Side-chain preferences of an antibody against a DUF1801 domain-containing protein

A tyrosine in a loop between two strands is the most distinctive residue of the site examined here, and both chains of the starting antibody Fv reach it. The target is a DUF1801 domain-containing protein from an Actinomycetes bacterium, possibly a single domain of it. All structures and outcomes are computed, so each verdict reflects a modelled interface and not a laboratory measurement.

The target sequence is: MTKAEVTAHLKKFDQPQRAALEEVRKTISAALPGCKEVIKYGIPTFMLNGEAVIGLDGFSKHNSVFPYSGSFNSRMKDELATYAKTKGSIHFDRDKPMPKGLLRKIVKERLRQMQEV

The starting Fv is: VH: QVQLVQSGAEVKKPGASVKVSCKASGYVFTDYTIHWVRQAPGQGLEWMGTIKPDDGKTNYAQKFQGRVSMTRDTSTSTVYMELSSLRYEDTAVYYCARTDFLDIGDDDDDDRGALEYWGQGTLVTVSS VL: QSVLTQPASVSGSPGQSITISCTGTSSDVKYLDYVSWYQQHPGKAPKLMIYEASQRASGVSSRFSGSKSGNTASLTISGLQAEDEADYYCFSRANKYSWVFGGGTKLTVL

Modelled complex:
Amino acid sequence: MTKAEVTAHLKKFDQPQRAALEEVRKTISAALPGCKEVIKYGIPTFMLNGEAVIGLDGFSKHNSVFPYSGSFNSRMKDELATYAKTKGSIHFDRDKPMPKGLLRKIVKERLRQMQEV
Amino acid sequence: QVQLVQSGAEVKKPGASVKVSCKASGYVFTDYTIHWVRQAPGQGLEWMGTIKPDDGKTNYAQKFQGRVSMTRDTSTSTVYMELSSLRYEDTAVYYCARTDFLDIGDDDDDDRGALEYWGQGTLVTVSS
Amino acid sequence: QSVLTQPASVSGSPGQSITISCTGTSSDVKYLDYVSWYQQHPGKAPKLMIYEASQRASGVSSRFSGSKSGNTASLTISGLQAEDEADYYCFSRANKYSWVFGGGTKLTVL
């Protein structure tokens, strides 16, 4: 149901953008064993224990990772210094995935944030 | 323990203004859009508008454009709805409600989600 | 602008299933993917029952289900019980900047 819907969603994007998004998807999935992939309000989202951990989507001029928190980006200020951001998103190159090491760190820090609640 | 606590009931004369407050707690106030909804006695729910507490941006239903003003105070986690030039037809219970979808601040289409948490309602009676 | 049309009333006997419709215009098709449904008992604030057309809100009985086909969203209540007697509203975006409630449906349990 859900992985197939995310795959179908990402097929809307042309190469090389789709490959960049799929590489980020693969890295996040590997960092979240036991997660479910869903479309949540139109956004590919990684769910763990019924909660949204990270979202991922593509746009015409960039891609985005969504930490589902308005305060997440300040927790990684130094690591995200070179990335364009909004309060709820981290933008990355349309045609090139985020580095795997950074993605793993984002996922780890997001999980840490969720446990503090 | 998300809570929205509204100010108390008001009695106003035609032509006056009313300002209803809605104090939020139990969540990050600036992360979620607040809707205002009213219900006249014996009638259905009527959407009035939205406010984004982060930047104060508002959207109003056309029916209320020019008579409604929504504001917020981030230091007290409170939103306000002010309705001016009151008429008898404005007698209603006024609700604030918070969405279930985090405002990601990126696109015009970011305003989505259902109204998961509601204030208790504020009765505004307009009578002479 | 946009209108969401609901029947004014529906009724059913305990144990039966009933369905409440919420019909928009053809321009509303994509917005109904995010339709939500609210139950309201007299004197109380509305309670969210269904979001994203078909997802049950936390703590809502599995007797409540939602669906969407074309311009019409539906709320179905199975195994009807006395406490289900209430007013029901659908809610959706009307356009990029605005939202609209359906007119409401009074459910009577006989």

Numbering is sequential along each chain and follows no antibody convention. At the outset, the target's loop tyrosine, Tyr41, meets heavy-chain Asp100, Phe101 and Arg112 and light-chain Tyr34, Tyr51 and Glu52. CDR-H3 continues across the target's Ile43, Phe66 and Tyr68, while CDR-H1 and CDR-H2 lie near its Gly70 and Lys87. Each step makes one substitution in the reference, the best design so far, and is judged against it.

The first step is heavy-chain D54V in CDR-H2, where the aspartate packs against the target's Lys87 and forms a salt bridge with it. Predicted binding is essentially unchanged, and the reference stays. The valine rests on the target's Gly70 instead, and heavy-chain Val28, Thr30 and Asp31 gain contacts with the target's Val117, Ser71 and Arg110, respectively. These gains may offset the lost salt bridge.

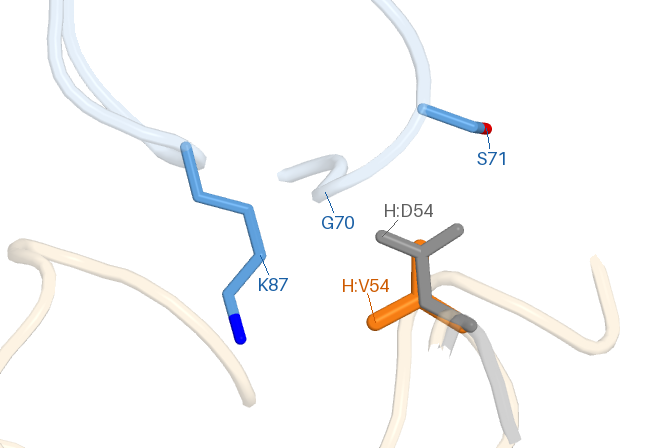
Heavy-chain D54V near the target's Gly70, Ser71 and Lys87, with the old binder laid onto the new pose, the old side chain gray, the new one orange and target residues blue. Only one of the repeated predictions is pictured each time, with dashes for its possible hydrogen bonds; some don't hold up in repeat predictions, and the text doesn't count them.

Heavy-chain F101N replaces a CDR-H3 phenylalanine that lies against the target's Tyr41, Ile43 and Tyr68. The variant is predicted to bind more weakly and is set aside. The model cannot place it with confidence, so its contacts are unknown. A small polar amide is probably a poor substitute for a ring that covers three largely nonpolar side chains.

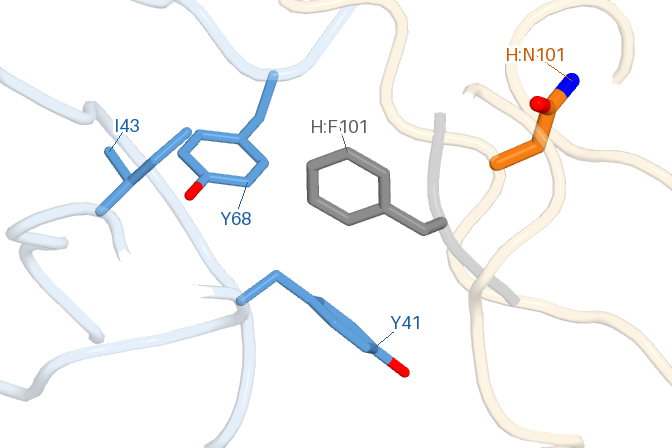
Heavy-chain F101N with the target's Tyr41, Ile43 and Tyr68.

Heavy-chain D100Y alters the preceding residue, an aspartate that both hydrogen-bonds to and packs against the target's Tyr41. By the model, this variant is far less likely to bind, and it is dropped. No reliable arrangement of the complex emerges. Tyrosine removes the carboxylate and adds a large ring where several antibody residues already converge, and either change could be responsible.

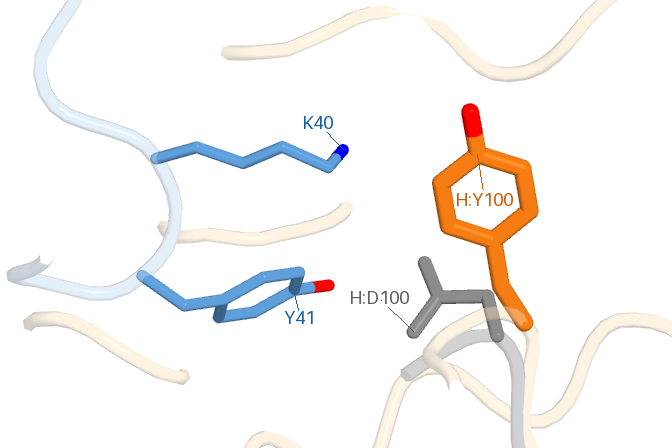
Heavy-chain D100Y beside the target's Lys40 and Tyr41, with the variant laid onto the earlier design's pose.

In heavy-chain L102V, the residue replaced is a CDR-H3 leucine resting on the target's Tyr68 and Ser69. The resulting Fv is predicted to bind more tightly and becomes the reference. Valine keeps only the Tyr68 contact, but heavy-chain Ile104 now also reaches that ring, and heavy-chain Asp100 gains a backbone hydrogen bond with the target's Lys40. The shorter side chain may let the loop settle more closely while remaining hydrophobic enough to suit an aromatic partner.

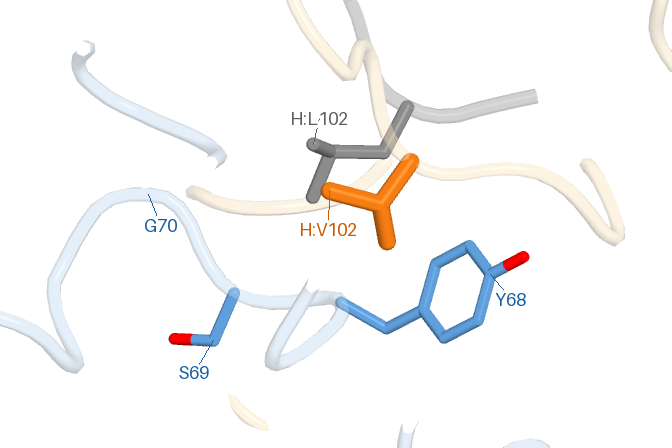
Heavy-chain L102V with the target's Tyr68, Ser69 and Gly70.

The next step, heavy-chain D31Q, moves to CDR-H1. In the reference, this aspartate packs against the target's Ser69 and hydrogen-bonds both to that serine and to the backbone of the adjacent Gly70. Much weaker binding is predicted, so the aspartate is retained. The variant's position on the target is too uncertain to yield contacts. Glutamine is longer and neutral, and plausibly cannot reproduce the bonds that a short carboxylate makes with this loop.

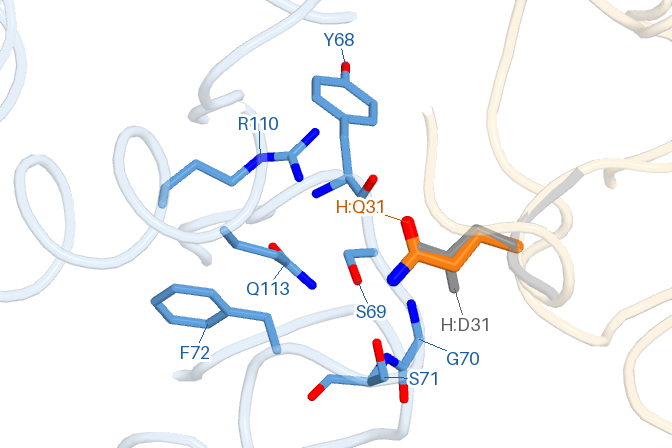
Heavy-chain D31Q laid onto the earlier design's pose, near the target's Tyr68 to Phe72, Arg110 and Gln113.

Heavy-chain D106E lengthens an acidic CDR-H3 side chain by one methylene. The aspartate hydrogen-bonds to the target's His91 in the starting design, but has no consistent partner in the current reference. With glutamate the Fv is predicted to bind more tightly, and the substitution is carried forward alongside L102V. The new side chain packs against the target's Phe59, Phe66 and Ser89 and hydrogen-bonds to its His62, Ser64, Ser89 and His91. The extra length apparently delivers the carboxylate to a cluster of histidines and serines, while the aliphatic stem lies against the aromatic rings.

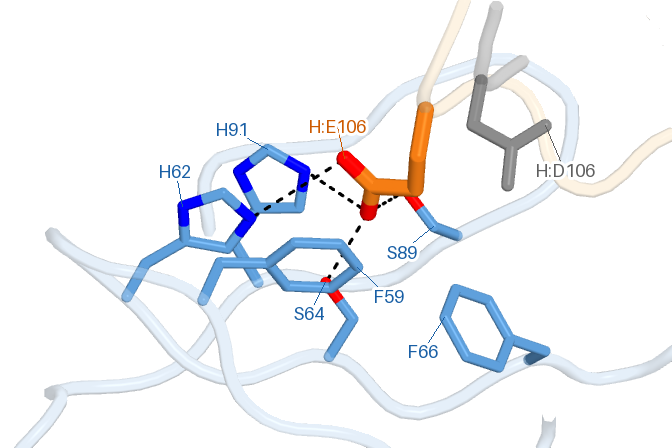
Heavy-chain D106E among the target's Phe59, His62, Ser64, Phe66, Ser89 and His91.

Light-chain Y51P changes a framework tyrosine just before CDR-L2, which packs against the target's Lys40 and Tyr41. This design is more likely to bind, by the model, and takes over as the reference. Proline only grazes Tyr41. Light-chain Glu52 now packs against the target's Lys40, though it loses a hydrogen bond to the backbone of the target's Gly42, and heavy-chain Phe101 gains packing with the target's Tyr68. Removing the ring may give the neighbours room to fit, although the contacts do not settle the cause.

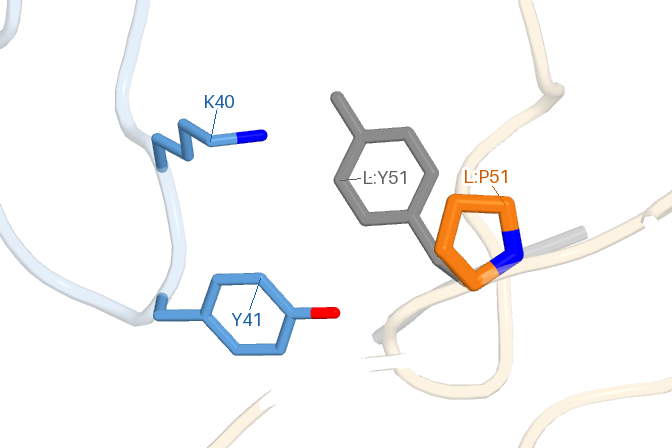
Light-chain Y51P with the target's Lys40 and Tyr41.

Heavy-chain D100I returns to position 100 in this new background. The aspartate now makes a salt bridge and a backbone hydrogen bond with the target's Lys40, in addition to its hydrogen bond and packing with the target's Tyr41. The isoleucine variant is predicted to bind far more weakly and is not kept. It has no dependable modelled pose. A hydrocarbon side chain can neither pair with lysine nor accept a hydrogen bond, which probably matters more than any packing it offers.

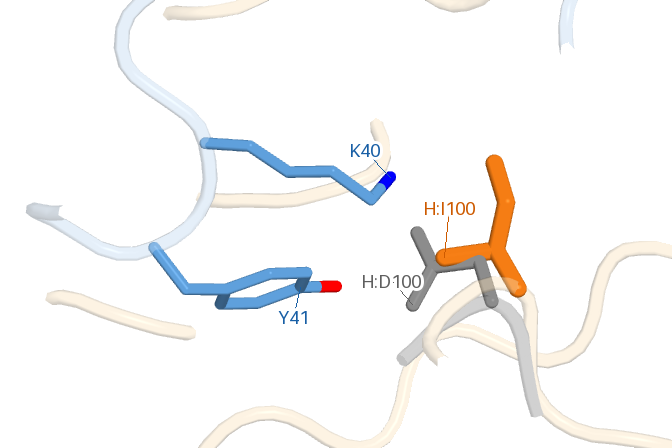
Heavy-chain D100I beside the target's Lys40 and Tyr41, with the variant laid onto the earlier design's pose.

Heavy-chain D100G removes the same side chain altogether, taking the carboxylate away from the target's Lys40 and Tyr41. The model makes binding far less likely, and the reference stands. Glycine scarcely meets either residue. In addition, heavy-chain Asp31 loses its hydrogen bond to the target's Ser69, and light-chain Glu52 its packing against Lys40. Since glycine adds no bulk, crowding alone cannot explain the results here, and loss of the carboxylate is the likelier common cause.

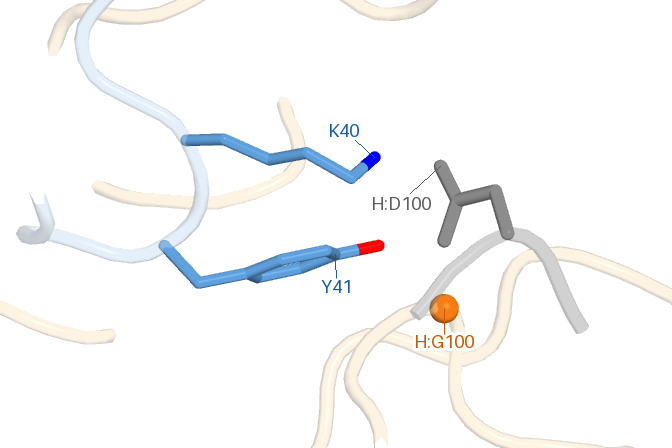
Heavy-chain D100G with the target's Lys40 and Tyr41.

Heavy-chain D100Y is then tried in the current reference, where the aspartate engages both Lys40 and Tyr41 of the target. As in the earlier background, predicted binding is far weaker, and the variant is discarded. Its placement again remains unresolved. Aromatic, aliphatic and absent side chains all fare badly, which points to a need for the acidic group.

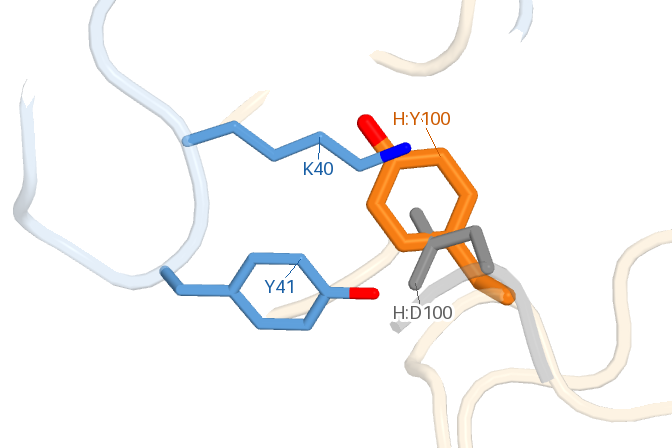
Heavy-chain D100Y with the target's Lys40 and Tyr41.

Light-chain R56I replaces a CDR-L2 arginine that makes no persistent contact with the target. The variant is about as likely to bind, by the model, and is not adopted. Isoleucine finds no lasting partner either. Heavy-chain Val102 gains packing with the target's Ser69 and light-chain Pro51 a backbone hydrogen bond with its Tyr41, while light-chain Glu52 stops packing against its Lys40. The position seems to lie outside the interface.

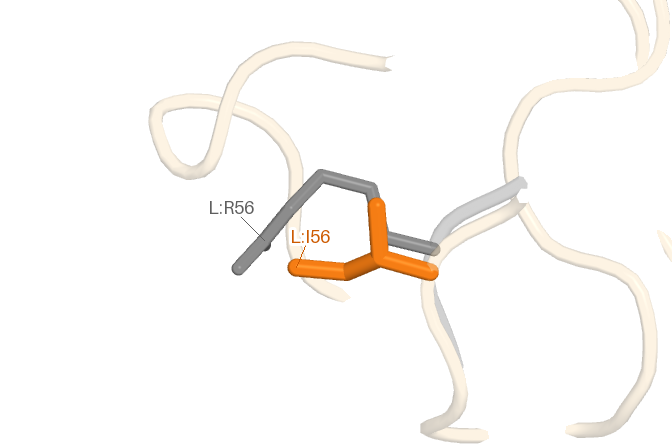
Light-chain R56I, with no target residue close enough to be drawn.

Heavy-chain I104L exchanges one isomer for another in CDR-H3, where isoleucine lies across the target's Ile43, Phe66 and Tyr68. The leucine version is predicted to bind more weakly, so isoleucine stays. Leucine touches the same three residues and adds a backbone hydrogen bond with the target's Thr86, but heavy-chain Phe101 loses its contact with Ile43. The different branching may disturb how the two antibody residues share this hydrophobic surface.

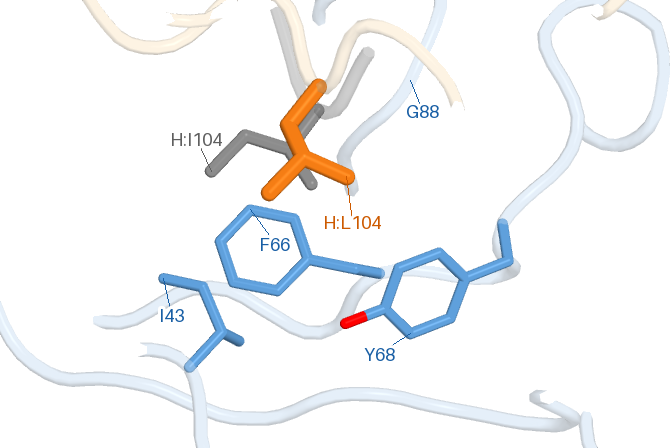
Heavy-chain I104L with the target's Ile43, Phe66, Tyr68 and Gly88.

Heavy-chain D31S shortens the CDR-H1 aspartate that hydrogen-bonds to the target's Ser69 and the backbone of its Gly70. A large fall in predicted binding follows, and the reference is unchanged. Serine still packs against Ser69, but hydrogen-bonds to the backbone of the target's Tyr68 instead. Heavy-chain Val28, Thr30 and Asp55 gain contacts with the target's Val117, Ser71 and Lys87, respectively, without making up the difference. Taken with glutamine, this suggests that polarity is insufficient and that the charge or geometry of aspartate matters.

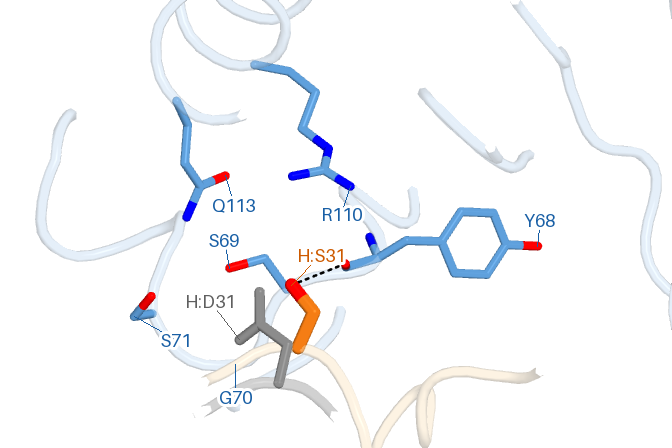
Heavy-chain D31S near the target's Tyr68 to Ser71, Arg110 and Gln113.

Heavy-chain Y27V replaces a CDR-H1 tyrosine that only brushes Val117 at the target's C-terminus. By the model, the variant is less likely to bind, and it is left behind. Valine makes the same marginal contact, and light-chain Glu52 loses its packing against the target's Lys40. These contacts explain little, though the ring may help to hold CDR-H1 in shape.

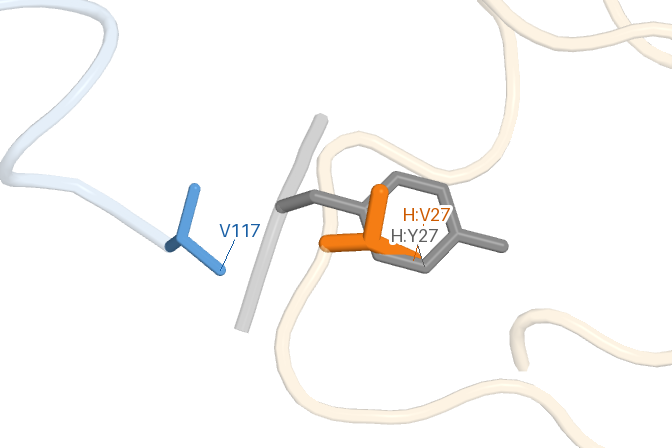
Heavy-chain Y27V with the target's Val117.

Heavy-chain I104A trims to a methyl group the side chain that spans the target's Ile43, Phe66 and Tyr68. This Fv is predicted to bind more weakly and does not replace the reference. Alanine reaches only Phe66 of the three, and makes a backbone hydrogen bond with the target's Thr86. Read together with leucine, the result suggests that the patch favors both the volume and the shape of isoleucine.

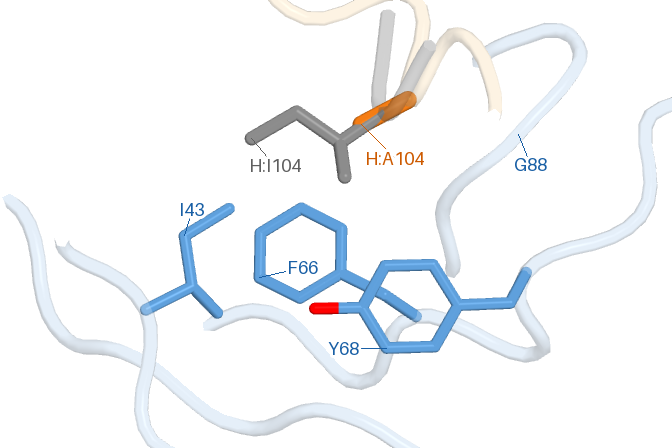
Heavy-chain I104A with the target's Ile43, Phe66, Tyr68 and Gly88.

Heavy-chain T30I concerns a CDR-H1 threonine whose backbone bonds to the target's Lys87 at the start, but which has no regular contact in the reference. The prediction hardly moves, and the threonine remains. Isoleucine packs against the target's Ser71, and heavy-chain Asp31 gains hydrogen bonds to that serine and its backbone. Additional contacts at this edge appear to contribute little on balance.

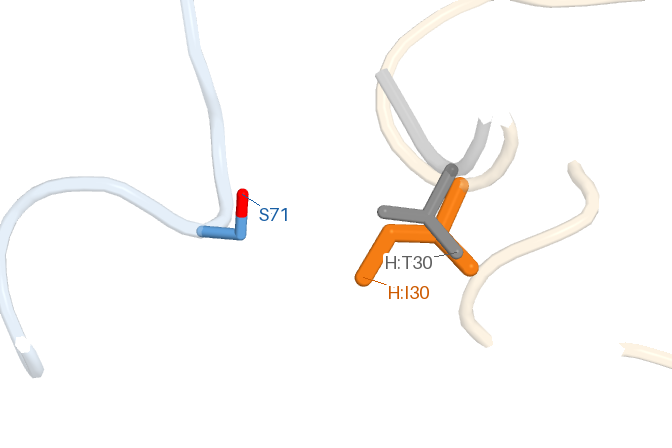
Heavy-chain T30I with the target's Ser71.

Heavy-chain G113R puts a long, charged side chain in place of a CDR-H3 glycine that lies just within reach of the target's Tyr41. The variant is far less likely to bind, by the model, and is rejected. Arginine makes no more of Tyr41 than glycine does, while heavy-chain Ile104 loses its packing with the target's Ile43, Phe66 and Tyr68. A loss so far along the loop suggests that glycine permits a conformation that arginine disrupts.

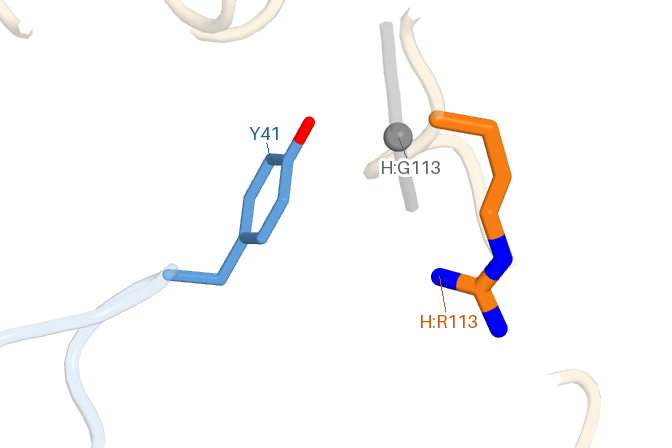
Heavy-chain G113R with the target's Tyr41.

The best design overall carries heavy-chain L102V and D106E and light-chain Y51P. It is predicted to bind far more tightly than the starting Fv, and its interface is modelled with confidence.

Its sequence is: VH: QVQLVQSGAEVKKPGASVKVSCKASGYVFTDYTIHWVRQAPGQGLEWMGTIKPDDGKTNYAQKFQGRVSMTRDTSTSTVYMELSSLRYEDTAVYYCARTDFVDIGEDDDDDRGALEYWGQGTLVTVSS VL: QSVLTQPASVSGSPGQSITISCTGTSSDVKYLDYVSWYQQHPGKAPKLMIPEASQRASGVSSRFSGSKSGNTASLTISGLQAEDEADYYCFSRANKYSWVFGGGTKLTVL

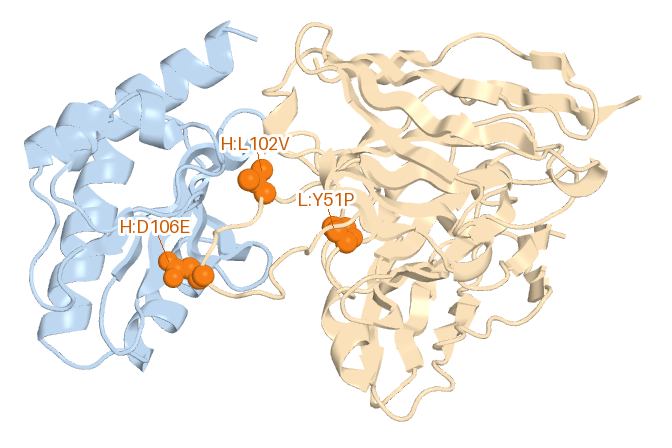
The whole final complex, with the target pale blue, the binder pale orange and the side chains that differ from the start shown as orange spheres.

The predictions favor a binder that offers this target three well-placed carboxylates around a hydrophobic centre. Heavy-chain Asp100 pairs with the target's Lys40 and Tyr41, heavy-chain Asp31 bonds to its Ser69 and Gly70, and heavy-chain Glu106, preferred over the shorter aspartate, reaches its His62, Ser64, Ser89 and His91. The target's Tyr41, Ile43, Phe66 and Tyr68 are best served, among the residues tried, by heavy-chain phenylalanine at 101, the compact valine at 102 and isoleucine at 104. Beside Tyr41, the model prefers proline to tyrosine at light-chain 51 and glycine to arginine at heavy-chain 113.

Heavy-chain positions 30 and 54 and light-chain position 56 tolerate the substitutions tried, without predicted gain. The changes to avoid, by the model, are neutral replacements for heavy-chain Asp31 or Asp100, a small polar residue at heavy-chain 101, and a smaller or differently branched one at heavy-chain 104. Heavy-chain Tyr27 and Gly113 are also best preserved, since replacing them weakens predicted binding even though they hardly touch the target.